Q: The target is a bacterial DUF1877 domain-containing protein.

Target sequence: MRQVELISSNHYRRMGIDIYAQWEGMTEADRAAQVTGFSIEHGHVGYLREAYHGDPYATVELVNEAFVNGQAYIPAATLRDRLPQVLRLAEKREREIYEVTDADEIEVVLKSFRDFVAFCARKESETGKPCLIIASY

Starting minibinder: MSEIGFAVDLIERQPQLGTGVGRRVAEMLVEVVSEHPDEVFEAFRERLRGRIEFLGVEFPSEEAAEEFLDAQVERAREAVARVARRLEEARRQ

Structure prediction before any mutation:
């Protein structure tokens, strides 16, 4: 509890590392929905814990091109191929850096990544084009 | 250490707030909010305003943008209240 407090509240401006999916035909309502918290229904995921620790980042392993260039089109197949390593990194960070033992708490993080990749795959299927991934930190 | 920033960070996890947040973390969130409600929700509002800017979201008017932010803050207040109720119910078991 206290370690989480110290780590997670160092800087109230920081929202963690965030990634956003955008797709062809996205409306302003869809864009506005990405303003609120981390919701897979809107293509926005963040991993707060990575904002306070160095490499390697699970989010960077998932969407490296977007961090290098600010944004990048990334095929769903590529995201899917990367996902197993991303989940291993995120779980390792939860267990080893934050000493989280509650499997349900770890699953929240892992589910966020799985659901983001599924969202991008669905939008790619619907639009015929890879999602544009935008990274913020 | 900023307790306000910690609470905002937890509130930002809205889809996950009531499903995977452990009891101790939930208790800290509720405690900070109860002691600093206006500061927490104003900080949350401002973080979302910054995100509107970052994403370049366009609203029909400034009034529409403020109404959107009001709605998000209200949802956040309700989510924290639900967490508080669940904590109270869990204590009775």
């Amino acid at each position: 509890m206290r370690q989480v407090e110290l780590i997670s509240s160092n800087h109230y401006r920081r929202m963690g590392i965030d990634i956003y999916a955008q797709w062809e035909g996205m409306t302003e309502a869809d864009r506005a929905a990405q303003v609120t918290g981390f919701s897979i229904e809107h293509g926005h995921v963040g991993y707060l814990r990575e904002a306070y620790h160095g490499d390697p980042y699970a989010t960077v392993e998932l969407v490296n091109e977007a961090f290098v260039n600010g944004q990048a089109y990334i095929p769903a197949a590529t995201l899917r191929d990367r996902l197993p390593q991303v989940l291993r990194l995120a779980e390792k960070r939860e267990r080893e850096i934050y000493e989280v033992t509650d499997a349900d708490e770890i699953e929240v993080v892992l589910k966020s990544f799985r659901d983001f990749v599924a969202f991008c795959a669905r939008k790619e299927s619907e639009t015929g084009k890879p999602c544009l991934i935008i990274a913020s930190y | 250490m900023s307790e306000i920033g910690f609470a905002v960070d937890l509130i930002e996890r809205q889809p996950q707030l009531g499903t995977g947040v452990g009891r101790r973390v939930a208790e800290m969130l509720v405690e900070v909010v109860s002691e600093h409600p206006d500061e927490v929700f104003e900080a949350f509002r401002e973080r979302l305003r910054g995100r509107i800017e970052f994403l370049g979201v366009e609203f029909p008017s400034e009034e529409a943008a403020e109404e959107f932010l009001d709605a998000q803050v209200e949802r956040a207040r309700e989510a924290v209240a639900r967490v508080a109720r669940r904590l109270e119910e869990a204590r009775r078991q």

A: All structures and binding effects here are computed estimates that only experiments could confirm.

Q: The first step changes binder Arg23 to Gln and Leu55 to Lys. Arg23 has no steady partner, while Leu55 in helix 3 rests against target Tyr20, Gln34 and Val35. What happens?

A: Computed binding goes down sharply, so the starting design remains the reference, the best so far and the basis for the next edit. The variant cannot be placed reliably. A charge on that largely nonpolar patch is a plausible cause, though the edits are not separated.

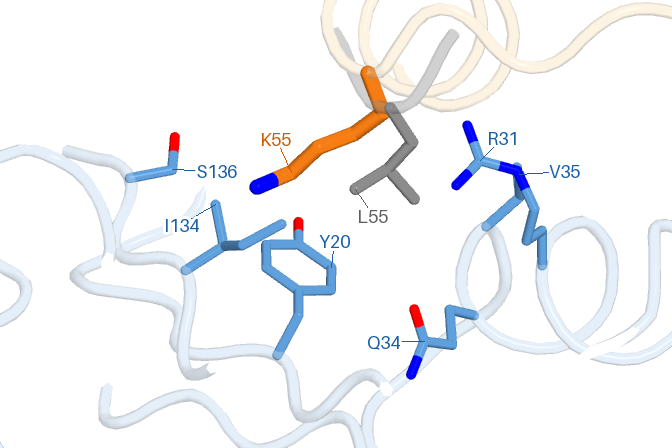
Leu55 to Lys, overlaid on the reference pose near target Tyr20, Gln34 and Val35, with the old side chain gray, the new one orange and target residues blue. Here and below, any dashes link polar atoms that lie close in one sampled model; the text goes by what most predictions agree on, which may be fewer bonds.

Q: What about Glu12 to Lys and Gly20 to Tyr? Glu12 in helix 1 shares a backbone hydrogen bond with target Phe38, and loop residue Gly20 grazes target Asp104, Glu105 and Val108.

A: This is a poorer predicted binder. In a shifted pose, Tyr20 meets target Val109 and Lys12 lies against target Arg49, where the positive charges may repel.

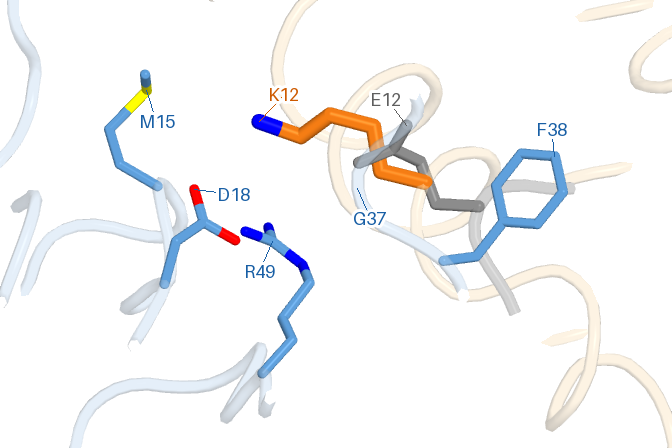
Glu12 to Lys, with target Phe38 and Arg49.

Q: Arg47 in helix 3 contacts target Met15 and the backbone of target Tyr12, while loop residue Val57 leans on target Arg31 and Ala32. How do Arg47 to Tyr and Val57 to Lys fare?

A: Computed binding goes far down. No dependable pose emerges, so lost hydrogen bonding or disturbed loop packing is only a guess at the cause.

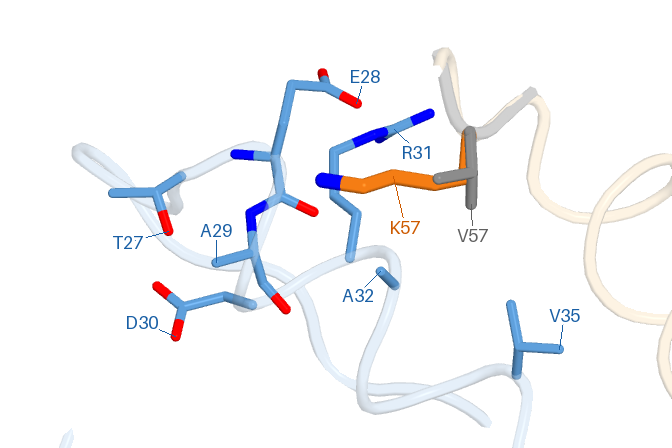
Val57 to Lys, overlaid on the reference pose near target Arg31, Ala32 and Val35.

Q: And Glu12 to Leu with Leu55 to Glu, at the positions that meet target Phe38 and the target's Tyr20 patch?

A: The result is a much poorer predicted binder, with no trustworthy placement. Both charges at binder position 55 now accompany large losses, suggesting that it needs a nonpolar side chain.

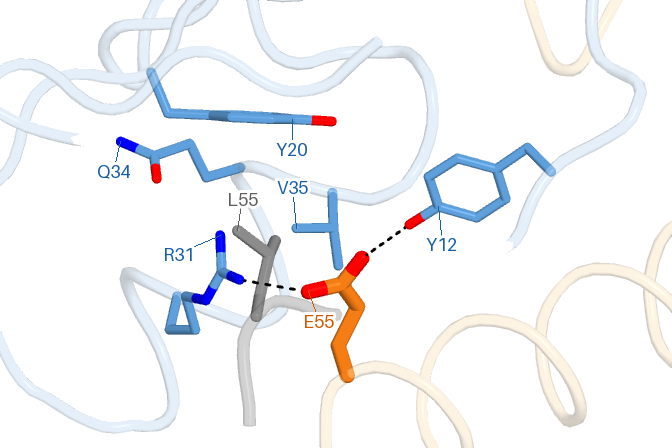
Leu55 to Glu, with target Tyr20, Gln34 and Val35.

Q: Next come Asp9 to Met and Arg23 to Leu. Asp9 in helix 1 touches target Leu48, and Arg23 has no lasting contact.

A: Computed binding goes down. The binder shifts, Met9 meets target Met15, Leu23 stays unengaged, and binder Arg47 gains a salt bridge to target Asp18. These contacts do not explain the decline.

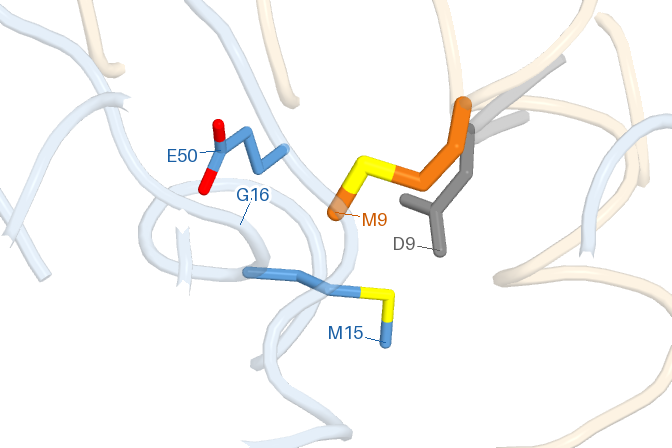
Asp9 to Met near target Met15, with the old binder overlaid on the new pose.

Q: What of Ser2 to Lys and Ile52 to Phe? Ser2 brushes target Tyr12, and Ile52 in helix 3 sits against target Val35.

A: They make a poorer predicted binder whose pose is uncertain. The ring may be too bulky there, but no reliable contacts support that reading.

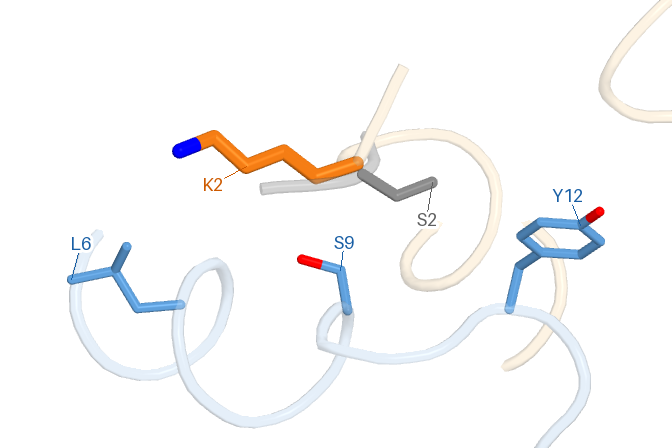
Ser2 to Lys, overlaid on the reference pose near target Leu6, Ser9 and Tyr12.

Q: In helix 1, Phe6 rests on target Val4 and Pro15 on target Phe38. What follows from Phe6 to Trp and Pro15 to Ile?

A: Computed binding goes up greatly, and both edits enter the reference. Yet Trp6 only skims target Tyr52, and Ile15 has no steady partner. The pose moves: binder Asp9 reaches target Tyr52, binder Leu10 meets target Tyr98, and binder Arg13 hydrogen-bonds to target Tyr47, while some helix 3 packing is lost. Proline lacks the backbone hydrogen that helices use, so replacing it may help helix 1 settle, but neither edit can be credited alone.

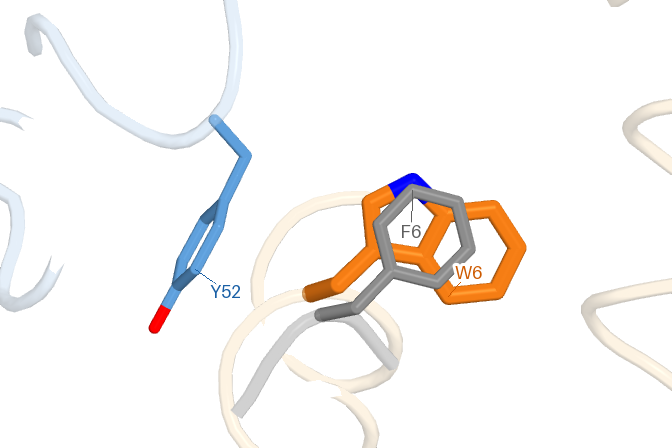
Phe6 to Trp near target Tyr52, with the old binder overlaid on the new pose.

Q: On this new reference, what do Glu58 to Asp and Arg75 to Met do? Loop residue Glu58 just reaches target Glu28, and Arg75 in helix 4 has no regular contact.

A: Computed binding is about level, and neither edit is kept. Asp58 makes a backbone hydrogen bond to target Glu28, perhaps offset by their like charges. Met75 finds no partner.

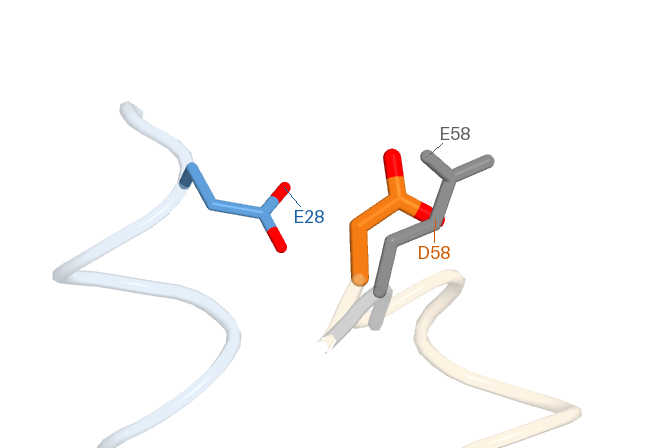
Glu58 to Asp, with target Glu28.

Q: How about Ile52 to Phe with Leu55 to Val? Both old residues touch target Val35, and Leu55 also covers target Tyr20 and Gln34.

A: That gives a poorer predicted binder. Phe52 spans target Val35 and Thr36, while Val55 trades target Gln34 for Arg31, and the pose shifts. Both replacements are nonpolar, so shape probably matters here too.

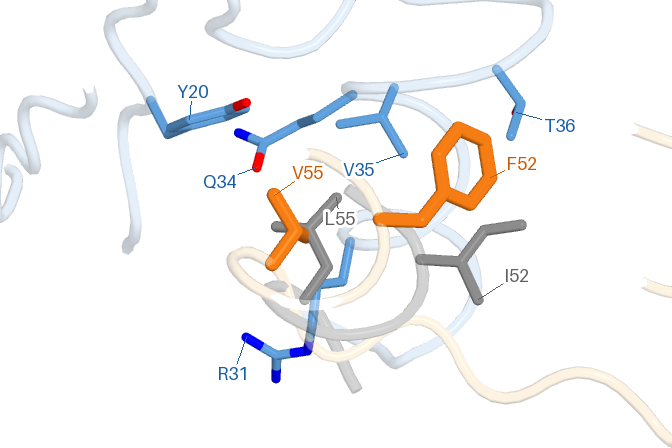
Leu55 to Val and Ile52 to Phe, with target Tyr20, Arg31, Val35 and Thr36.

Q: Leu17 in helix 1 lies against target Tyr47 and Val108, and Arg24 in helix 2 forms a salt bridge with target Glu99. What about Leu17 to Val and Arg24 to Trp?

A: Computed binding goes down. With the binder displaced, Val17 touches target Val108 and Val109 but misses Tyr47, and Trp24 hardly meets target Glu99. Shorter reach or the lost charge pair could be responsible.

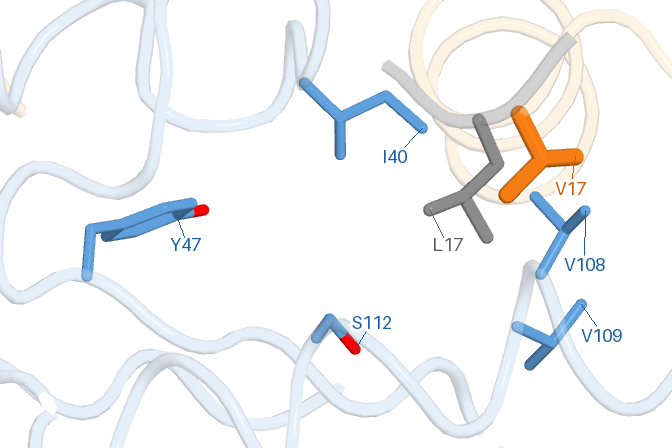
Leu17 to Val, with target Tyr47, Val108 and Val109.

Q: The next step is Phe54 to Ile and Val57 to Gln. Phe54 in helix 3 contacts target Tyr20 and Ser136, and Val57 contacts target Arg31, Ala32 and Val35.

A: The variant is a poorer predicted binder. Ile54 only brushes target Ser136, while Gln57 hydrogen-bonds to the backbone of target Ala32 but leaves Arg31. The new bond probably cannot repay the lost packing.

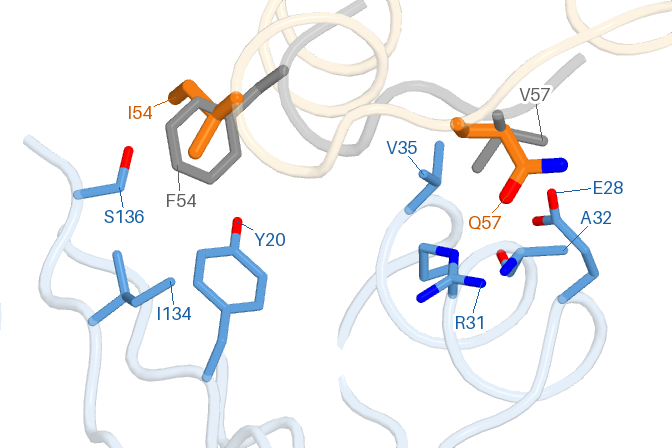
Val57 to Gln and Phe54 to Ile, with target Tyr20, Ala32 and Ser136.

Q: And Trp6 to Phe with Thr19 to Glu? Trp6 lightly touches target Tyr52, and loop residue Thr19 rests on target Val108.

A: Here computed binding goes down, even though Phe6 nestles among target Tyr52, His53, Ile97 and Tyr98. Glu19 lands near target Glu94, so repulsion is a reasonable suspect, although losing the tryptophan may also count.

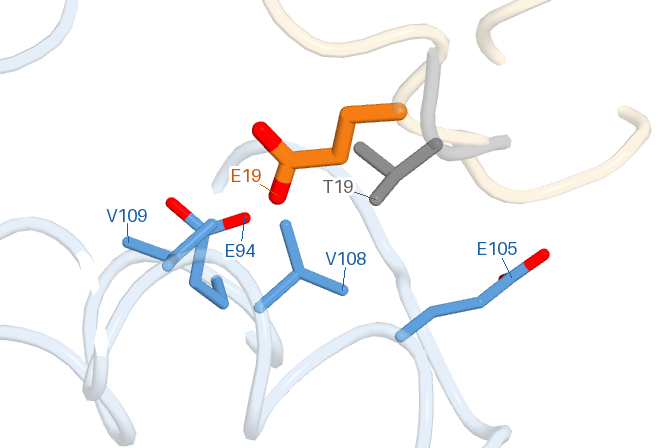
Thr19 to Glu, with target Glu94, Glu105 and Val108.

Q: Through their backbones, loop residues Gly20 and Gly22 hydrogen-bond to target Glu105 and Tyr98, respectively. What comes of Gly20 to Leu and Gly22 to Phe?

A: A far poorer predicted binder. Both bonds disappear, leaving Leu20 grazing target Glu105 and Phe22 against target Glu99. Glycine may permit a close turn that larger residues cannot adopt.

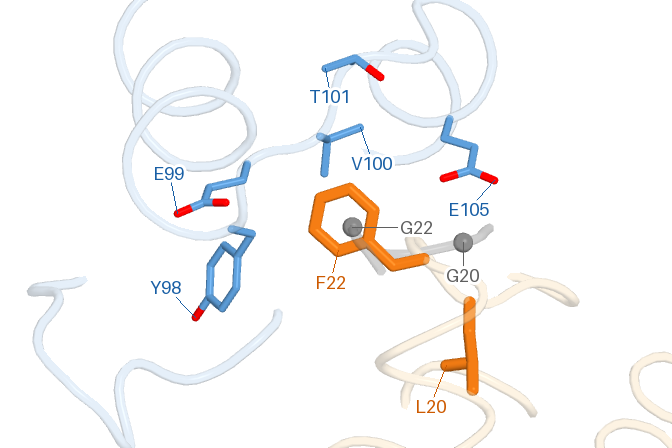
Gly22 to Phe and Gly20 to Leu, with target Tyr98, Glu99 and Glu105.

Q: Binder Arg13 pairs with target Glu94 and lies against target Tyr47 and Tyr98, while binder Arg24 pairs with target Glu99. How do Arg13 to Ile and Arg24 to Lys turn out?

A: Computed binding goes down steeply. The pose changes, Ile13 scarcely reaches target Val108, and Lys24 has no stable contact despite keeping its charge. Arginine's reach and broad charged tip seem to suit these glutamates.

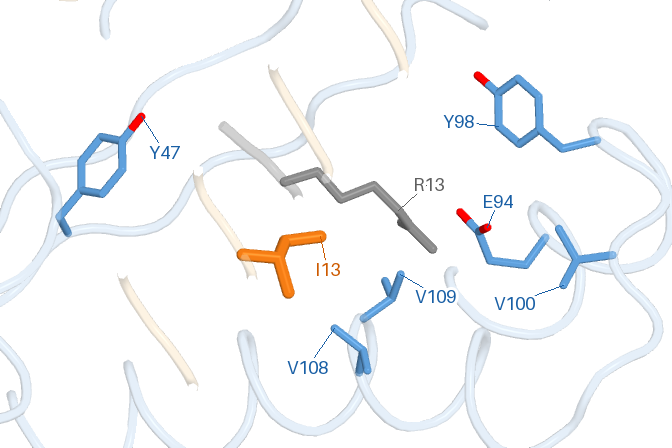
Arg13 to Ile, with target Tyr47, Glu94 and Tyr98.

Q: What about Arg51 to Gly and Arg75 to Val? Arg51 in helix 3 makes a salt bridge to target Asp18 and a hydrogen bond to the backbone of target Val35. Arg75 is unengaged.

A: This pair yields a much poorer predicted binder. Gly51 retains only a faint touch on target Val35, Val75 stays free, and the binder shifts. Losing Arg51's bonds is the likely cause, and glycine may also loosen the helix.

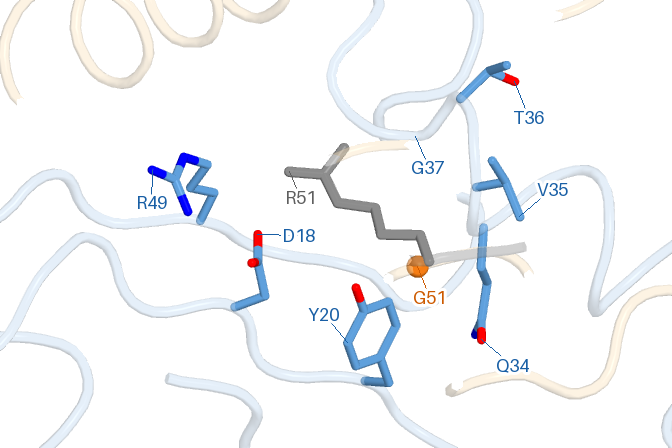
Arg51 to Gly, with target Asp18, Tyr20 and Val35.

Q: Phe54 sits on target Tyr20 and Ser136, and Phe68 in helix 4 on target Val35 and Thr36. What do Phe54 to Trp and Phe68 to Tyr bring?

A: Computed binding goes down. Trp54 keeps target Tyr20 and exchanges Ser136 for Ile134, while Tyr68 keeps the same partners. The larger side chains may fit less well, but the contacts give no clear reason.

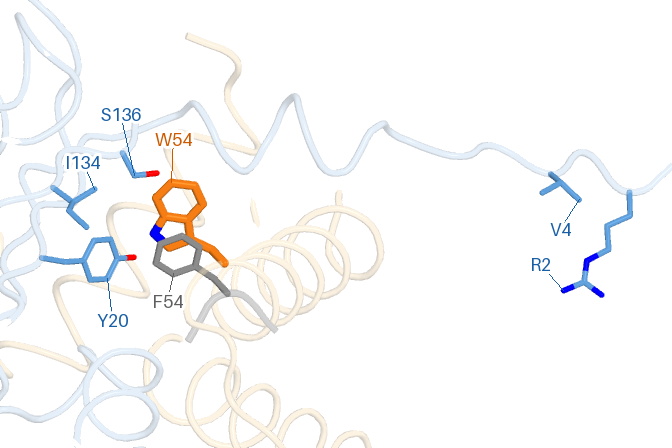
Phe54 to Trp, with target Tyr20, Ile134 and Ser136.

Q: And Asp9 to Glu with Leu48 to Ile? Asp9 now forms a salt bridge with target Arg49 and touches target Tyr52. Leu48 in helix 3 skims target Val35 and Thr36.

A: This is a better predicted binder, and it becomes the reference. Glu9 keeps the salt bridge, meets target Ala51 and hydrogen-bonds to target Tyr98, while Ile48 only grazes target Val35. As the pose adjusts, binder Met1, Ile4 and Glu12 settle against target Met15, Tyr12 and Arg49, respectively. Glutamate's extra length may help, though it is not tested alone. Binder Arg13 loses target Tyr47, as in many poorer variants, so that contact appears dispensable.

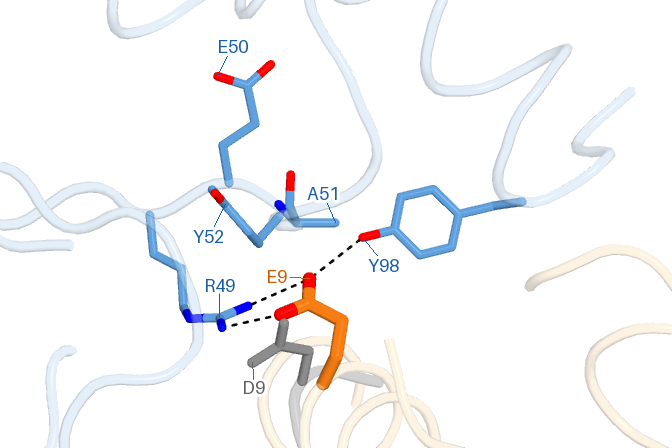
Asp9 to Glu, with target Arg49, Ala51, Tyr52 and Tyr98.

Q: Which design is best overall?

A: The one carrying Phe6 to Trp, Pro15 to Ile, Asp9 to Glu and Leu48 to Ile. It is a far better predicted binder than the start, with a confidently modelled interface.

Its sequence: MSEIGWAVELIERQIQLGTGVGRRVAEMLVEVVSEHPDEVFEAFRERIRGRIEFLGVEFPSEEAAEEFLDAQVERAREAVARVARRLEEARRQ

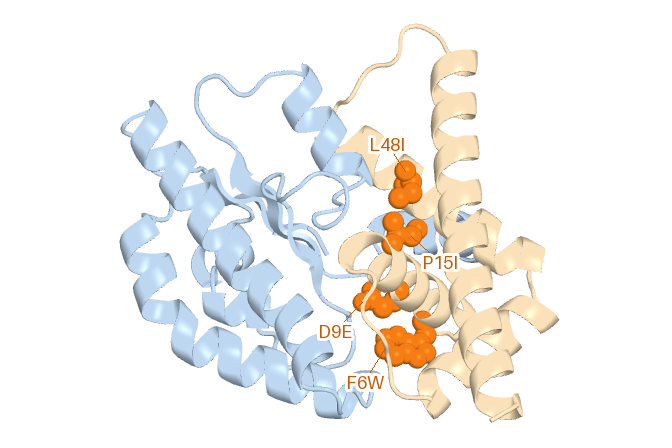
The whole final complex, with the target pale blue, the binder pale orange and side chains that differ from the start as orange spheres.

Q: What does this target want from a binder?

A: The predictions favor well-fitted nonpolar side chains over target Tyr20 and Val35, supplied by binder Ile52, Phe54, Leu55, Val57 and Phe68. Around that patch they favor long, complementary charges: binder Arg51 for target Asp18, binder Arg13 for target Glu94, binder Arg24 for target Glu99, and binder Glu9 and Glu12 for target Arg49. In the binder's first helix they favor Trp6 together with Ile15, plus Leu17 against target Val108, and in the following loop, glycines at 20 and 22.

Because the edits come in pairs, each single preference is an inference. With that caution, the predictions argue against charge at binder position 55, resizing the nonpolar cluster, filling in the glycine loop, removing the salt-bridging arginines, and adding like charges beside target Arg49 or Glu94.